User: The target is a Cupin 2 conserved barrel domain-containing protein: MTMISKDRDVAFHRKGWGYEKLMANSELYCGKLLVVETGLRCSIHFHKLKDETFYIQDGCIIMRVWEDDSHGWPTGPMVFLEEFPNIEHGSEFLMEKGDRLVIPPNTPHQFIGVDAQSTIIEISTQHFEDDSYRIQKGD

The starting nanobody, numbered sequentially along its chain, is: QVQLVESGGGLVRTGGSLRLSCAASGSKYKLFQFKWYRQAPGLQREWIATIYIGGITDYASSVEGRFTGSRENEETVYLYLNNLEPEDTAVYYCEVQESGTNPRYWGQGTQVTVSS

In silico complex, binder last:
């Protein structure tokens, strides 16, 4: 059944770095709106199933990505820095309005807000709550 | 073609402080980030700090709380070295990267020597 969903009915999650809205999550795809404040950052984390693309709708962010998985990624909901020996060897990308970056499964990543407020559209395969593996806590 | 010049190294006693600088010239693109590394004799080069566009910083755990990076403008960054110990003796190198995954450029290094 096709129905309009009002903004007040969209799942909203306050975060230490800003907030996210879950715009869509079906068996085929997921869409999130992420809003991040200056200098604040999400956790360093990865997904085993989700394949996602980050698109910068407004503002500017730094995206940190760790593509070398030869060292084995820790499992579990939270790890300490000493258990992630490659945290210092990530790649960093300045992403401005209109830029996009694909993050495949098993790819640790973190975004950091540069502008006063930056808006990111996350496009992905289906989101599962137990598919997020944190390596380092964010803000 | 980007050129980097590090400066500010020298001899200092334990507990002392120094300010290193890294000045870039000749860039045609935004200088996205500066990284500081150091290399002590016989050891591998060690990452110690990153200073991003916008002044956002990250530090290696070995120097966090003692070293402070700052970006004075698009082409110049500083690294403030405080509470120096003999183990901080090394050649300090600056690396800069232009935005858009352009080539990285390295400076020649500046020697820091910490005496007891």
């Amino acid at each position: 059944m096709t129905m309009i969903s009002k903004d007040r009915d969209v799942a909203f999650h306050r975060k230490g770095w800003g907030y996210e809205k879950l715009m869509a999550n079906s068996e085929l795809y997921c869409g999130k709106l992420l809003v991040v404040e200056t200098g604040l950052r999400c956790s360093i984390h990865f997904h085993k199933l989700k394949d996602e693309t980050f698109y910068i709708q407004d503002g500017c962010i730094i995206m940190r990505v760790w593509e070398d998985d030869s060292h084995g990624w820790p499992t579990g909901p939270m790890v300490f820095l000493e258990e992630f020996p490659n945290i210092e060897h990530g790649s960093e990308f300045l992403m401005e309005k209109g830029d996009r970056l694909v993050i495949p499964p098993n790819t640790p990543h973190q975004f950091i807000g540069v502008d006063a407020q930056s808006t990111i559209i996350e496009i992905s395969t289906q989101h599962f709550e137990d598919d997020s593996y944190r390596i380092q806590k964010g803000d | 073609q980007v050129q980097l010049v590090e400066s500010g190294g020298g001899l200092v006693r334990t507990g002392g402080s120094l300010r290193l600088s890294c000045a870039a010239s000749g860039s045609k693109y935004k200088l996205f980030q500066f990284k500081w590394y150091r290399q002590a004799p016989g050891l591998q080069r060690e990452w110690i700090a990153t200073i991003y566009i916008g002044g956002i910083t990250d530090y290696a755990s070995s120097v966090e709380g003692r070293f402070t990076g700052s970006r004075e403008n698009e082409e110049t960054v500083y690294l403030y070295l405080n509470n120096l110990e003999p183990e901080d003796t090394a050649v300090y190198y600056c690396e800069v990267q232009e935005s858009g995954t352009n080539p990285r450029y390295w400076g020649q290094g500046t020697q820091v020597t910490v005496s007891s």

Reply: All structures and outcomes here come from computer prediction, not from laboratory measurement.

User: What happens on changing the nanobody's phenylalanine 32 to leucine and aspartate 58 to isoleucine?

Reply: This mutant is predicted to bind far more weakly than the starting design, the current lead. In CDR1, Phe32 rests against the target's Ile62, Glu92, Phe93 and Leu94, while Asp58 in CDR2 forms salt bridges with target Arg41 and Arg64. The mutant cannot be placed reliably, but losing both ring and charge is a plausible cause.

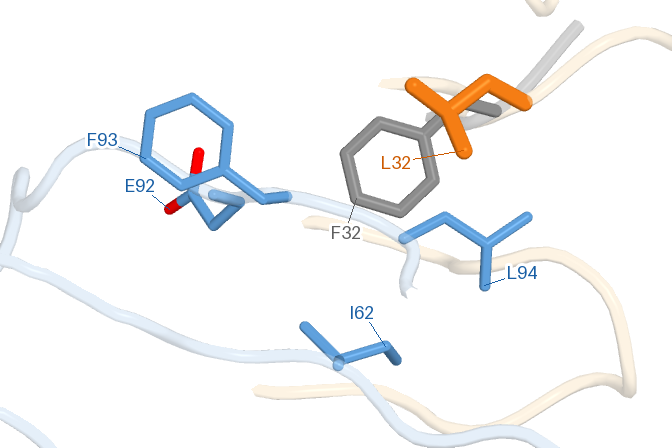
Phenylalanine 32 to leucine, with the old side chain gray, the new one orange, and target Ile62, Glu92, Phe93 and Leu94 blue. In every panel, a dashed line is a polar contact in that particular model; only those that persist from model to model count as bonds in the text.

User: What about tyrosine 52 to glutamate with aspartate 58 to histidine?

Reply: The pair is predicted to be very harmful. In CDR2, Tyr52 lies against target Ile62 and Glu92. No dependable pose emerges, though glutamate might repel Glu92, and histidine gives up the charge that attracts the target's arginines.

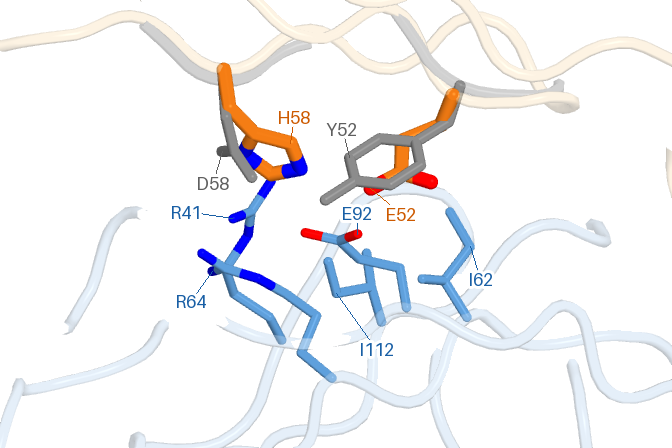
Tyrosine 52 to glutamate and aspartate 58 to histidine, overlaid on the earlier pose beside target Arg41, Arg64 and Glu92.

User: And lysine 30 to alanine, phenylalanine 32 to tyrosine and threonine 57 to asparagine?

Reply: Much weaker binding is predicted. Alanine cannot keep Lys30's salt bridge to target Glu96, and tyrosine brings a hydroxyl to a largely nonpolar patch, whereas Thr57 only grazes target Arg41. The new contacts are uncertain, and no single swap can be blamed.

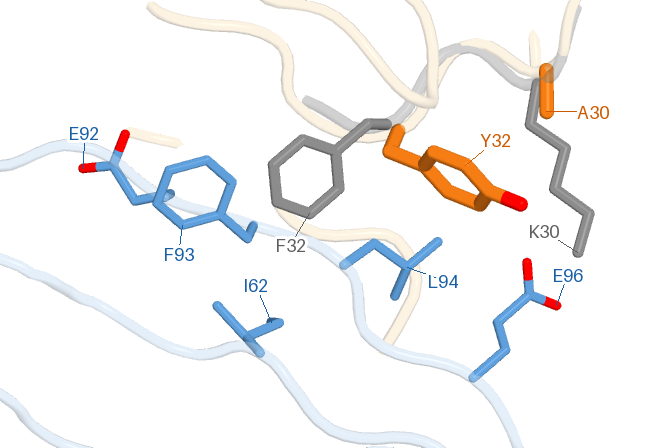
Phenylalanine 32 to tyrosine and lysine 30 to alanine, overlaid on the earlier pose near target Leu94 and Glu96.

User: How does phenylalanine 32 to tryptophan fare with tyrosine 52 to glutamine?

Reply: It is predicted to bind far more weakly, with no clear binding geometry. Both original rings touch target Ile62 and Glu92. Tryptophan may be too bulky there, and glutamine may cover too little nonpolar surface.

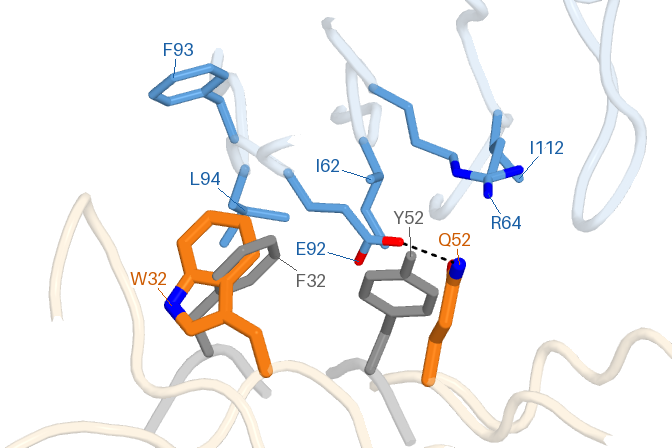
Phenylalanine 32 to tryptophan and tyrosine 52 to glutamine, with target Ile62, Glu92 and Leu94.

User: Suppose tyrosine 52 to glutamine comes with glutamine 33 to tyrosine?

Reply: That is predicted to be very harmful too. The nanobody's Gln33, in CDR1, hydrogen-bonds to target Glu92, which Tyr52 also touches. Disturbing both partners may be the trouble, although the mutant's placement is too uncertain to tell.

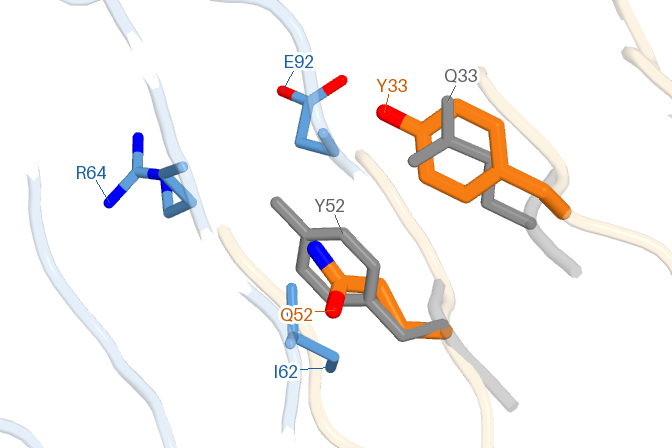
Tyrosine 52 to glutamine and glutamine 33 to tyrosine, overlaid on the earlier pose by target Ile62, Arg64 and Glu92.

User: What of aspartate 58 to tyrosine and serine 99 to alanine?

Reply: Predicted binding is weaker than the current lead's. Ser99 in CDR3 only brushes target Leu94, so losing Asp58's salt bridges seems the likelier cause. There is no trustworthy pose to confirm this.

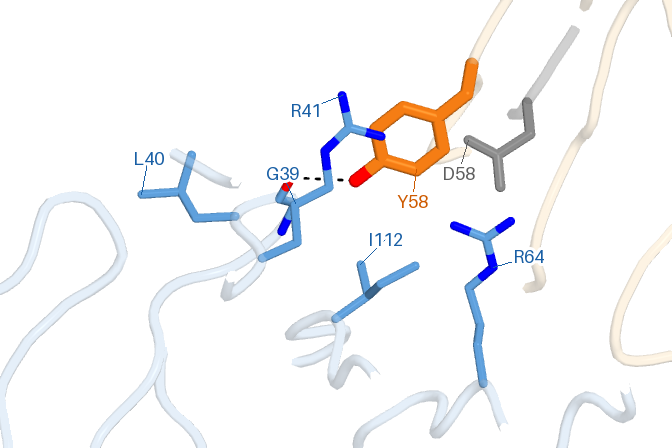
Aspartate 58 to tyrosine, with target Arg41, Arg64 and Ile112.

User: And phenylalanine 32 to tryptophan with isoleucine 53 to phenylalanine?

Reply: This mutant is predicted to bind much more weakly. Phe32 and CDR2's Ile53 both lean on target Leu94, so enlarging both could crowd it. Where the larger rings settle is unresolved.

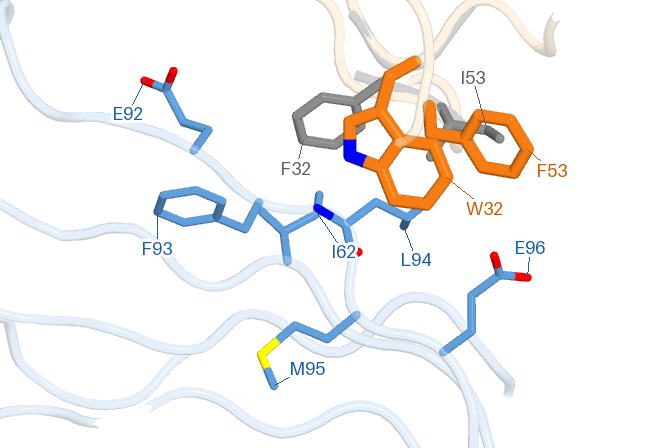
Phenylalanine 32 to tryptophan and isoleucine 53 to phenylalanine, overlaid on the earlier pose near target Ile62, Phe93 and Leu94.

User: How about tyrosine 52 to phenylalanine, isoleucine 53 to methionine and aspartate 58 to serine?

Reply: Together these CDR2 swaps are predicted to be very harmful. Phenylalanine keeps the ring and methionine stays nonpolar, but serine cannot form salt bridges with target Arg41 and Arg64. That makes the lost charge a suspect, though the mutant's contacts cannot be established.

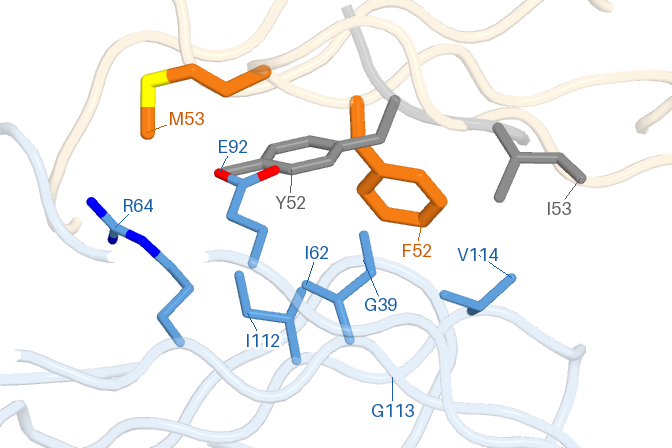
Tyrosine 52 to phenylalanine and isoleucine 53 to methionine, with target Ile62, Arg64, Glu92 and Val114.

User: What about glutamine 33 to leucine with glycine 54 to alanine?

Reply: It is predicted to bind far more tightly and becomes the current lead. Leu33 packs against target Glu92 in place of the hydrogen bond, and Ala54 lightly touches target Thr38, Gly113 and Val114, where glycine has no lasting contact. Elsewhere, Lys30 gains packing with target Leu94 and framework Trp47 with target Ile87, while Ile53 loses it with target Leu94 and Ile56 with target Val114. Better nonpolar fit or a stiffer CDR2 could explain the gain, but neither swap is isolated.

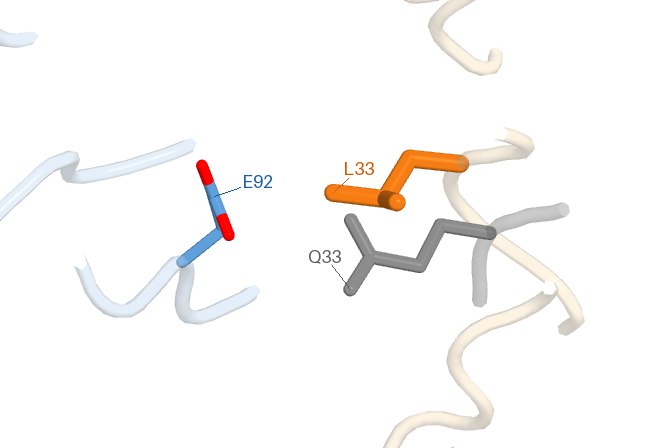
Glutamine 33 to leucine, beside target Glu92.

User: From there, what do phenylalanine 32 to tyrosine, leucine 33 to tyrosine and tyrosine 52 to phenylalanine do?

Reply: They are predicted to weaken binding greatly. In the current lead, Tyr52 rests on target Ile62 and Ile112 and hydrogen-bonds to target Arg64, a bond phenylalanine cannot make. The two new tyrosines may also crowd target Glu92, but no reliable arrangement is available to check this.

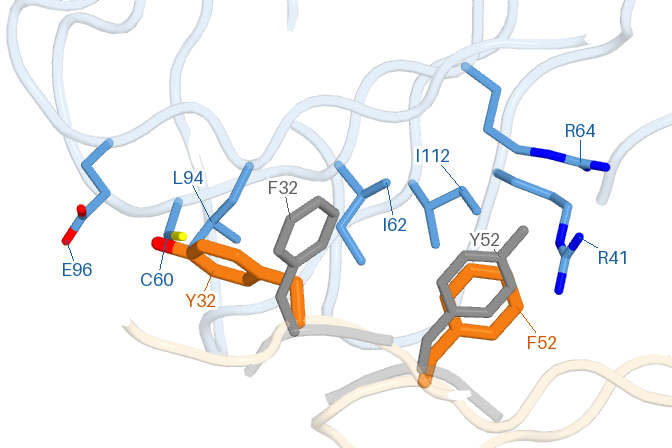
Phenylalanine 32 to tyrosine and tyrosine 52 to phenylalanine, overlaid on the earlier pose near target Ile62, Arg64, Leu94 and Ile112.

User: And isoleucine 53 to leucine with glycine 55 to asparagine?

Reply: The pair is predicted to be helpful, and both swaps join the current lead. Ile53 packs against target Val114 alone, whereas Leu53 reaches target Leu94 as well. Position 55 makes no persistent contact either way. Leucine's different branching may let it span the two nonpolar residues, outweighing the packing that Phe32 loses with target Ile62 and Trp47 with target Ile87, though Asn55 could also affect the loop's shape.

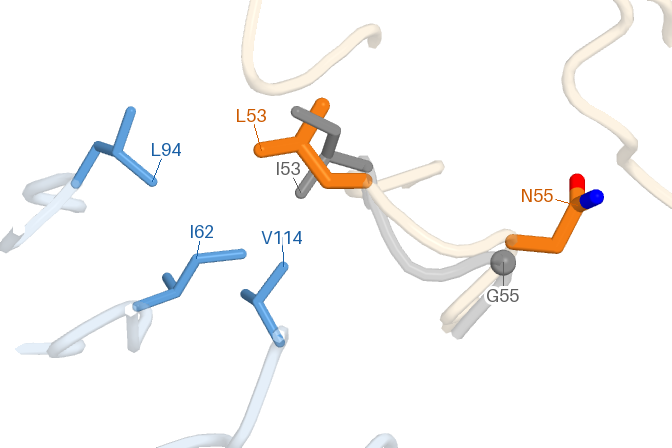
Isoleucine 53 to leucine and glycine 55 to asparagine, with target Ile62, Leu94 and Val114.

User: What happens with lysine 30 to arginine, tyrosine 52 to arginine and threonine 57 to isoleucine?

Reply: Tighter binding is predicted, so this mutant takes over as the current lead. Arg30 keeps lysine's contacts with target Leu94 and Glu96, and Ile57, like threonine, only skims target Arg41. Arg52 preserves the packing against target Ile62 and Ile112 and trades the hydrogen bond to target Arg64 for a salt bridge with target Glu92, despite the like charges of target Arg41 and Arg64 nearby.

Phe32 also regains target Ile62, while the nanobody's Lys35 loses its salt bridge to Glu92 and its Asn102 loses a hydrogen bond to that residue's backbone. Arg52's new pairing may drive the gain, but the three swaps cannot be separated.

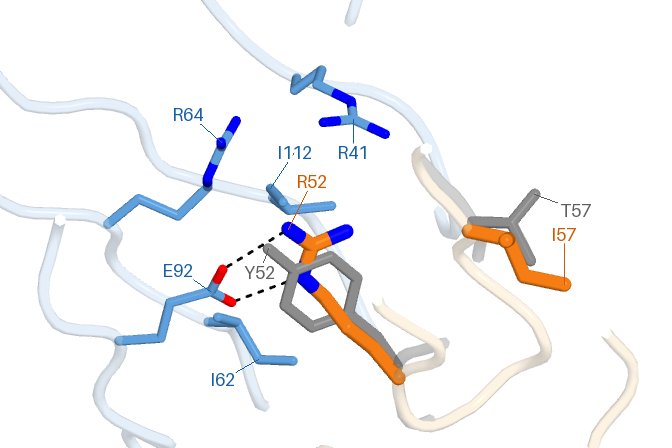
Tyrosine 52 to arginine and threonine 57 to isoleucine, with target Arg41, Ile62, Arg64, Glu92 and Ile112.

User: How does arginine 30 to serine fare with phenylalanine 32 to asparagine?

Reply: It is predicted to bind far more weakly. Ser30 keeps neither the salt bridge to target Glu96 nor the packing with target Leu94. Asn32 hydrogen-bonds to the backbone of target Glu92 but gives up the ring's broad packing, and Leu53 loses target Val114. Small polar side chains apparently cannot cover this strand surface.

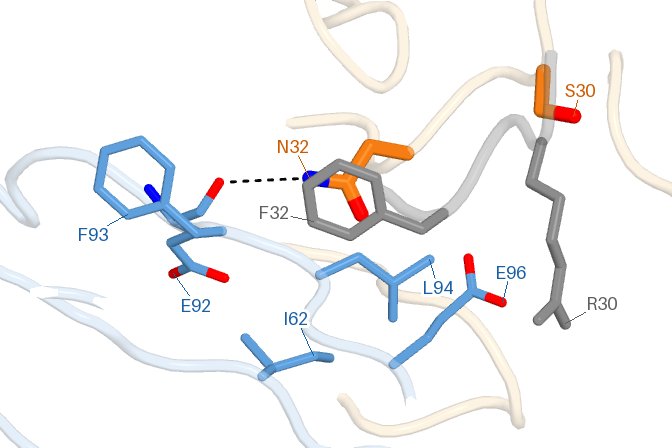
Phenylalanine 32 to asparagine and arginine 30 to serine, with target Ile62, Glu92, Phe93, Leu94 and Glu96.

User: What about arginine 52 to tyrosine, alanine 54 to glycine and aspartate 58 to threonine?

Reply: This combination is predicted to be very harmful. Tyr52 offers target Glu92 a hydrogen bond instead of a salt bridge, Gly54 loses alanine's light touch on target Thr38 and Val114, and Thr58 merely grazes target Arg41, aspartate's salt-bridge partner. Lys35 recovers its bridge to Glu92, but Phe32 loses target Ile62 and Leu53 loses target Val114. Several losses probably add up.

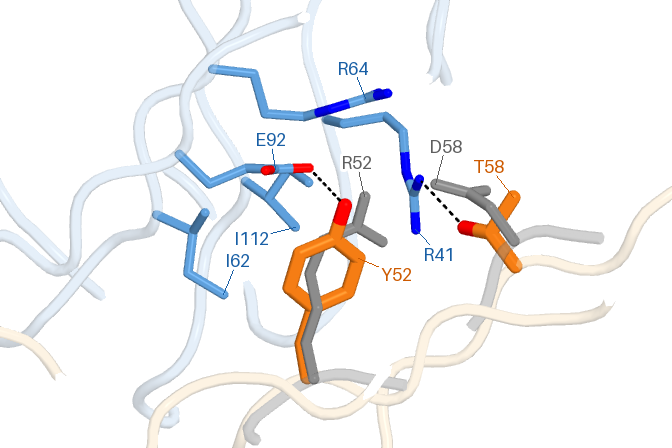
Arginine 52 to tyrosine and aspartate 58 to threonine, with target Arg41, Arg64 and Glu92.

User: And tyrosine 29 to phenylalanine with arginine 52 to tyrosine and alanine 54 to glycine?

Reply: Much weaker binding is predicted, even with Asp58 intact. Position 29, in CDR1, has no lasting target contact with either ring. Tyr52 packs against target Ile62, Glu92 and Ile112 and hydrogen-bonds to target Arg64, but Arg52's salt bridge and Ala54's light contacts disappear. Lys35, Phe32 and Leu53 change as in the previous mutant, which points to the shared swaps at 52 and 54 without distinguishing them.

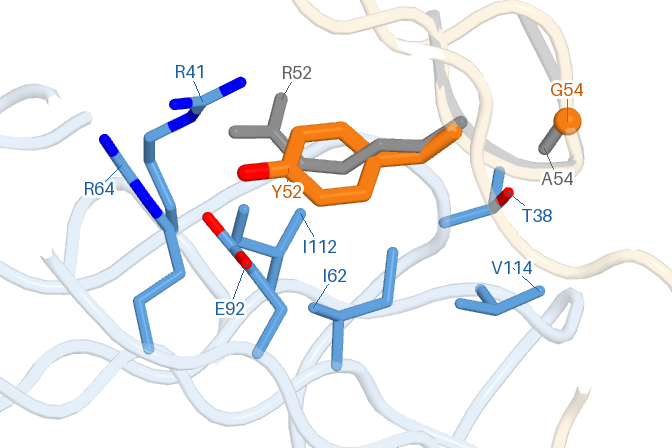
Arginine 52 to tyrosine and alanine 54 to glycine, with target Thr38, Ile62, Arg64, Glu92 and Val114.

User: What of arginine 30 to leucine and alanine 54 to valine?

Reply: These swaps are predicted to be harmful. Leu30 loses the salt bridge to target Glu96 and only brushes target Leu94, while Val54 grazes target Thr38 and Val114 much as alanine does. Position 30 therefore seems the likelier cause.

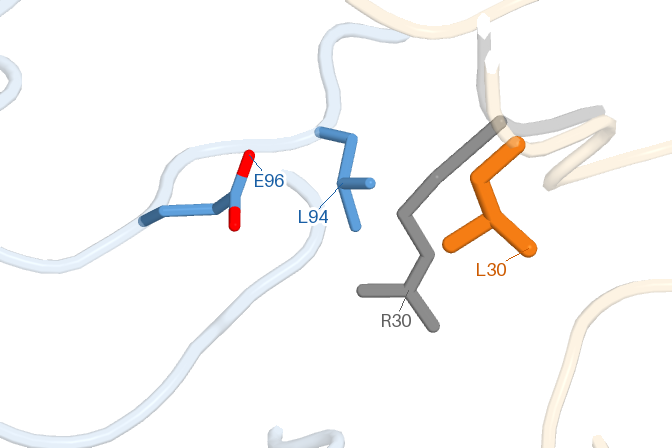
Arginine 30 to leucine, with target Leu94 and Glu96.

User: Which design is best overall, and what does this target want?

Reply: The best carries lysine 30 to arginine, glutamine 33 to leucine, tyrosine 52 to arginine, isoleucine 53 to leucine, glycine 54 to alanine, glycine 55 to asparagine and threonine 57 to isoleucine. It is predicted to bind far more tightly than the start, with a confidently modelled interface.

Its sequence is: QVQLVESGGGLVRTGGSLRLSCAASGSKYRLFLFKWYRQAPGLQREWIATIRLANIIDYASSVEGRFTGSRENEETVYLYLNNLEPEDTAVYYCEVQESGTNPRYWGQGTQVTVSS

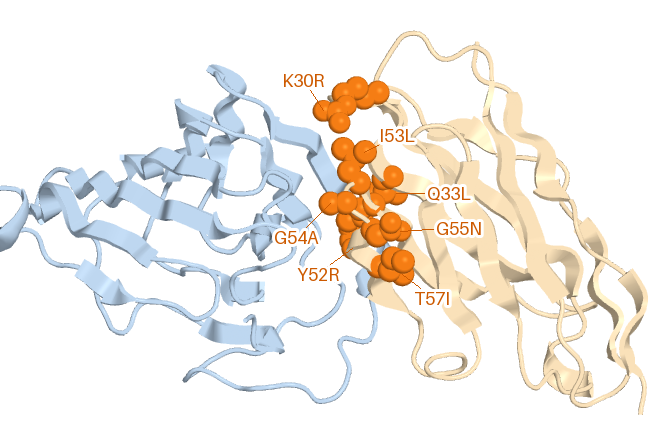
The whole complex, with the target pale blue, the nanobody pale orange, and side chains that differ from the start as orange spheres.

The predictions favor nonpolar cover over the target's strands: Phe32 on target Ile62 and Glu92 through Leu94, Leu33 against target Glu92, and Leu53 spanning target Leu94 and Val114, with alanine rather than glycine at 54. Around this they favor paired charges, with Arg30 meeting target Glu96, Arg52 meeting target Glu92 and Asp58 meeting target Arg41. The nanobody's Trp47, Ile56, Gln97 and Ser99 add supporting contacts.

They disfavor mutants that replace Phe32, remove the charge at 30 or 58, put tyrosine at 33, or put glutamate, glutamine or phenylalanine at 52. Because every mutant combines swaps, these preferences for individual positions remain inferences.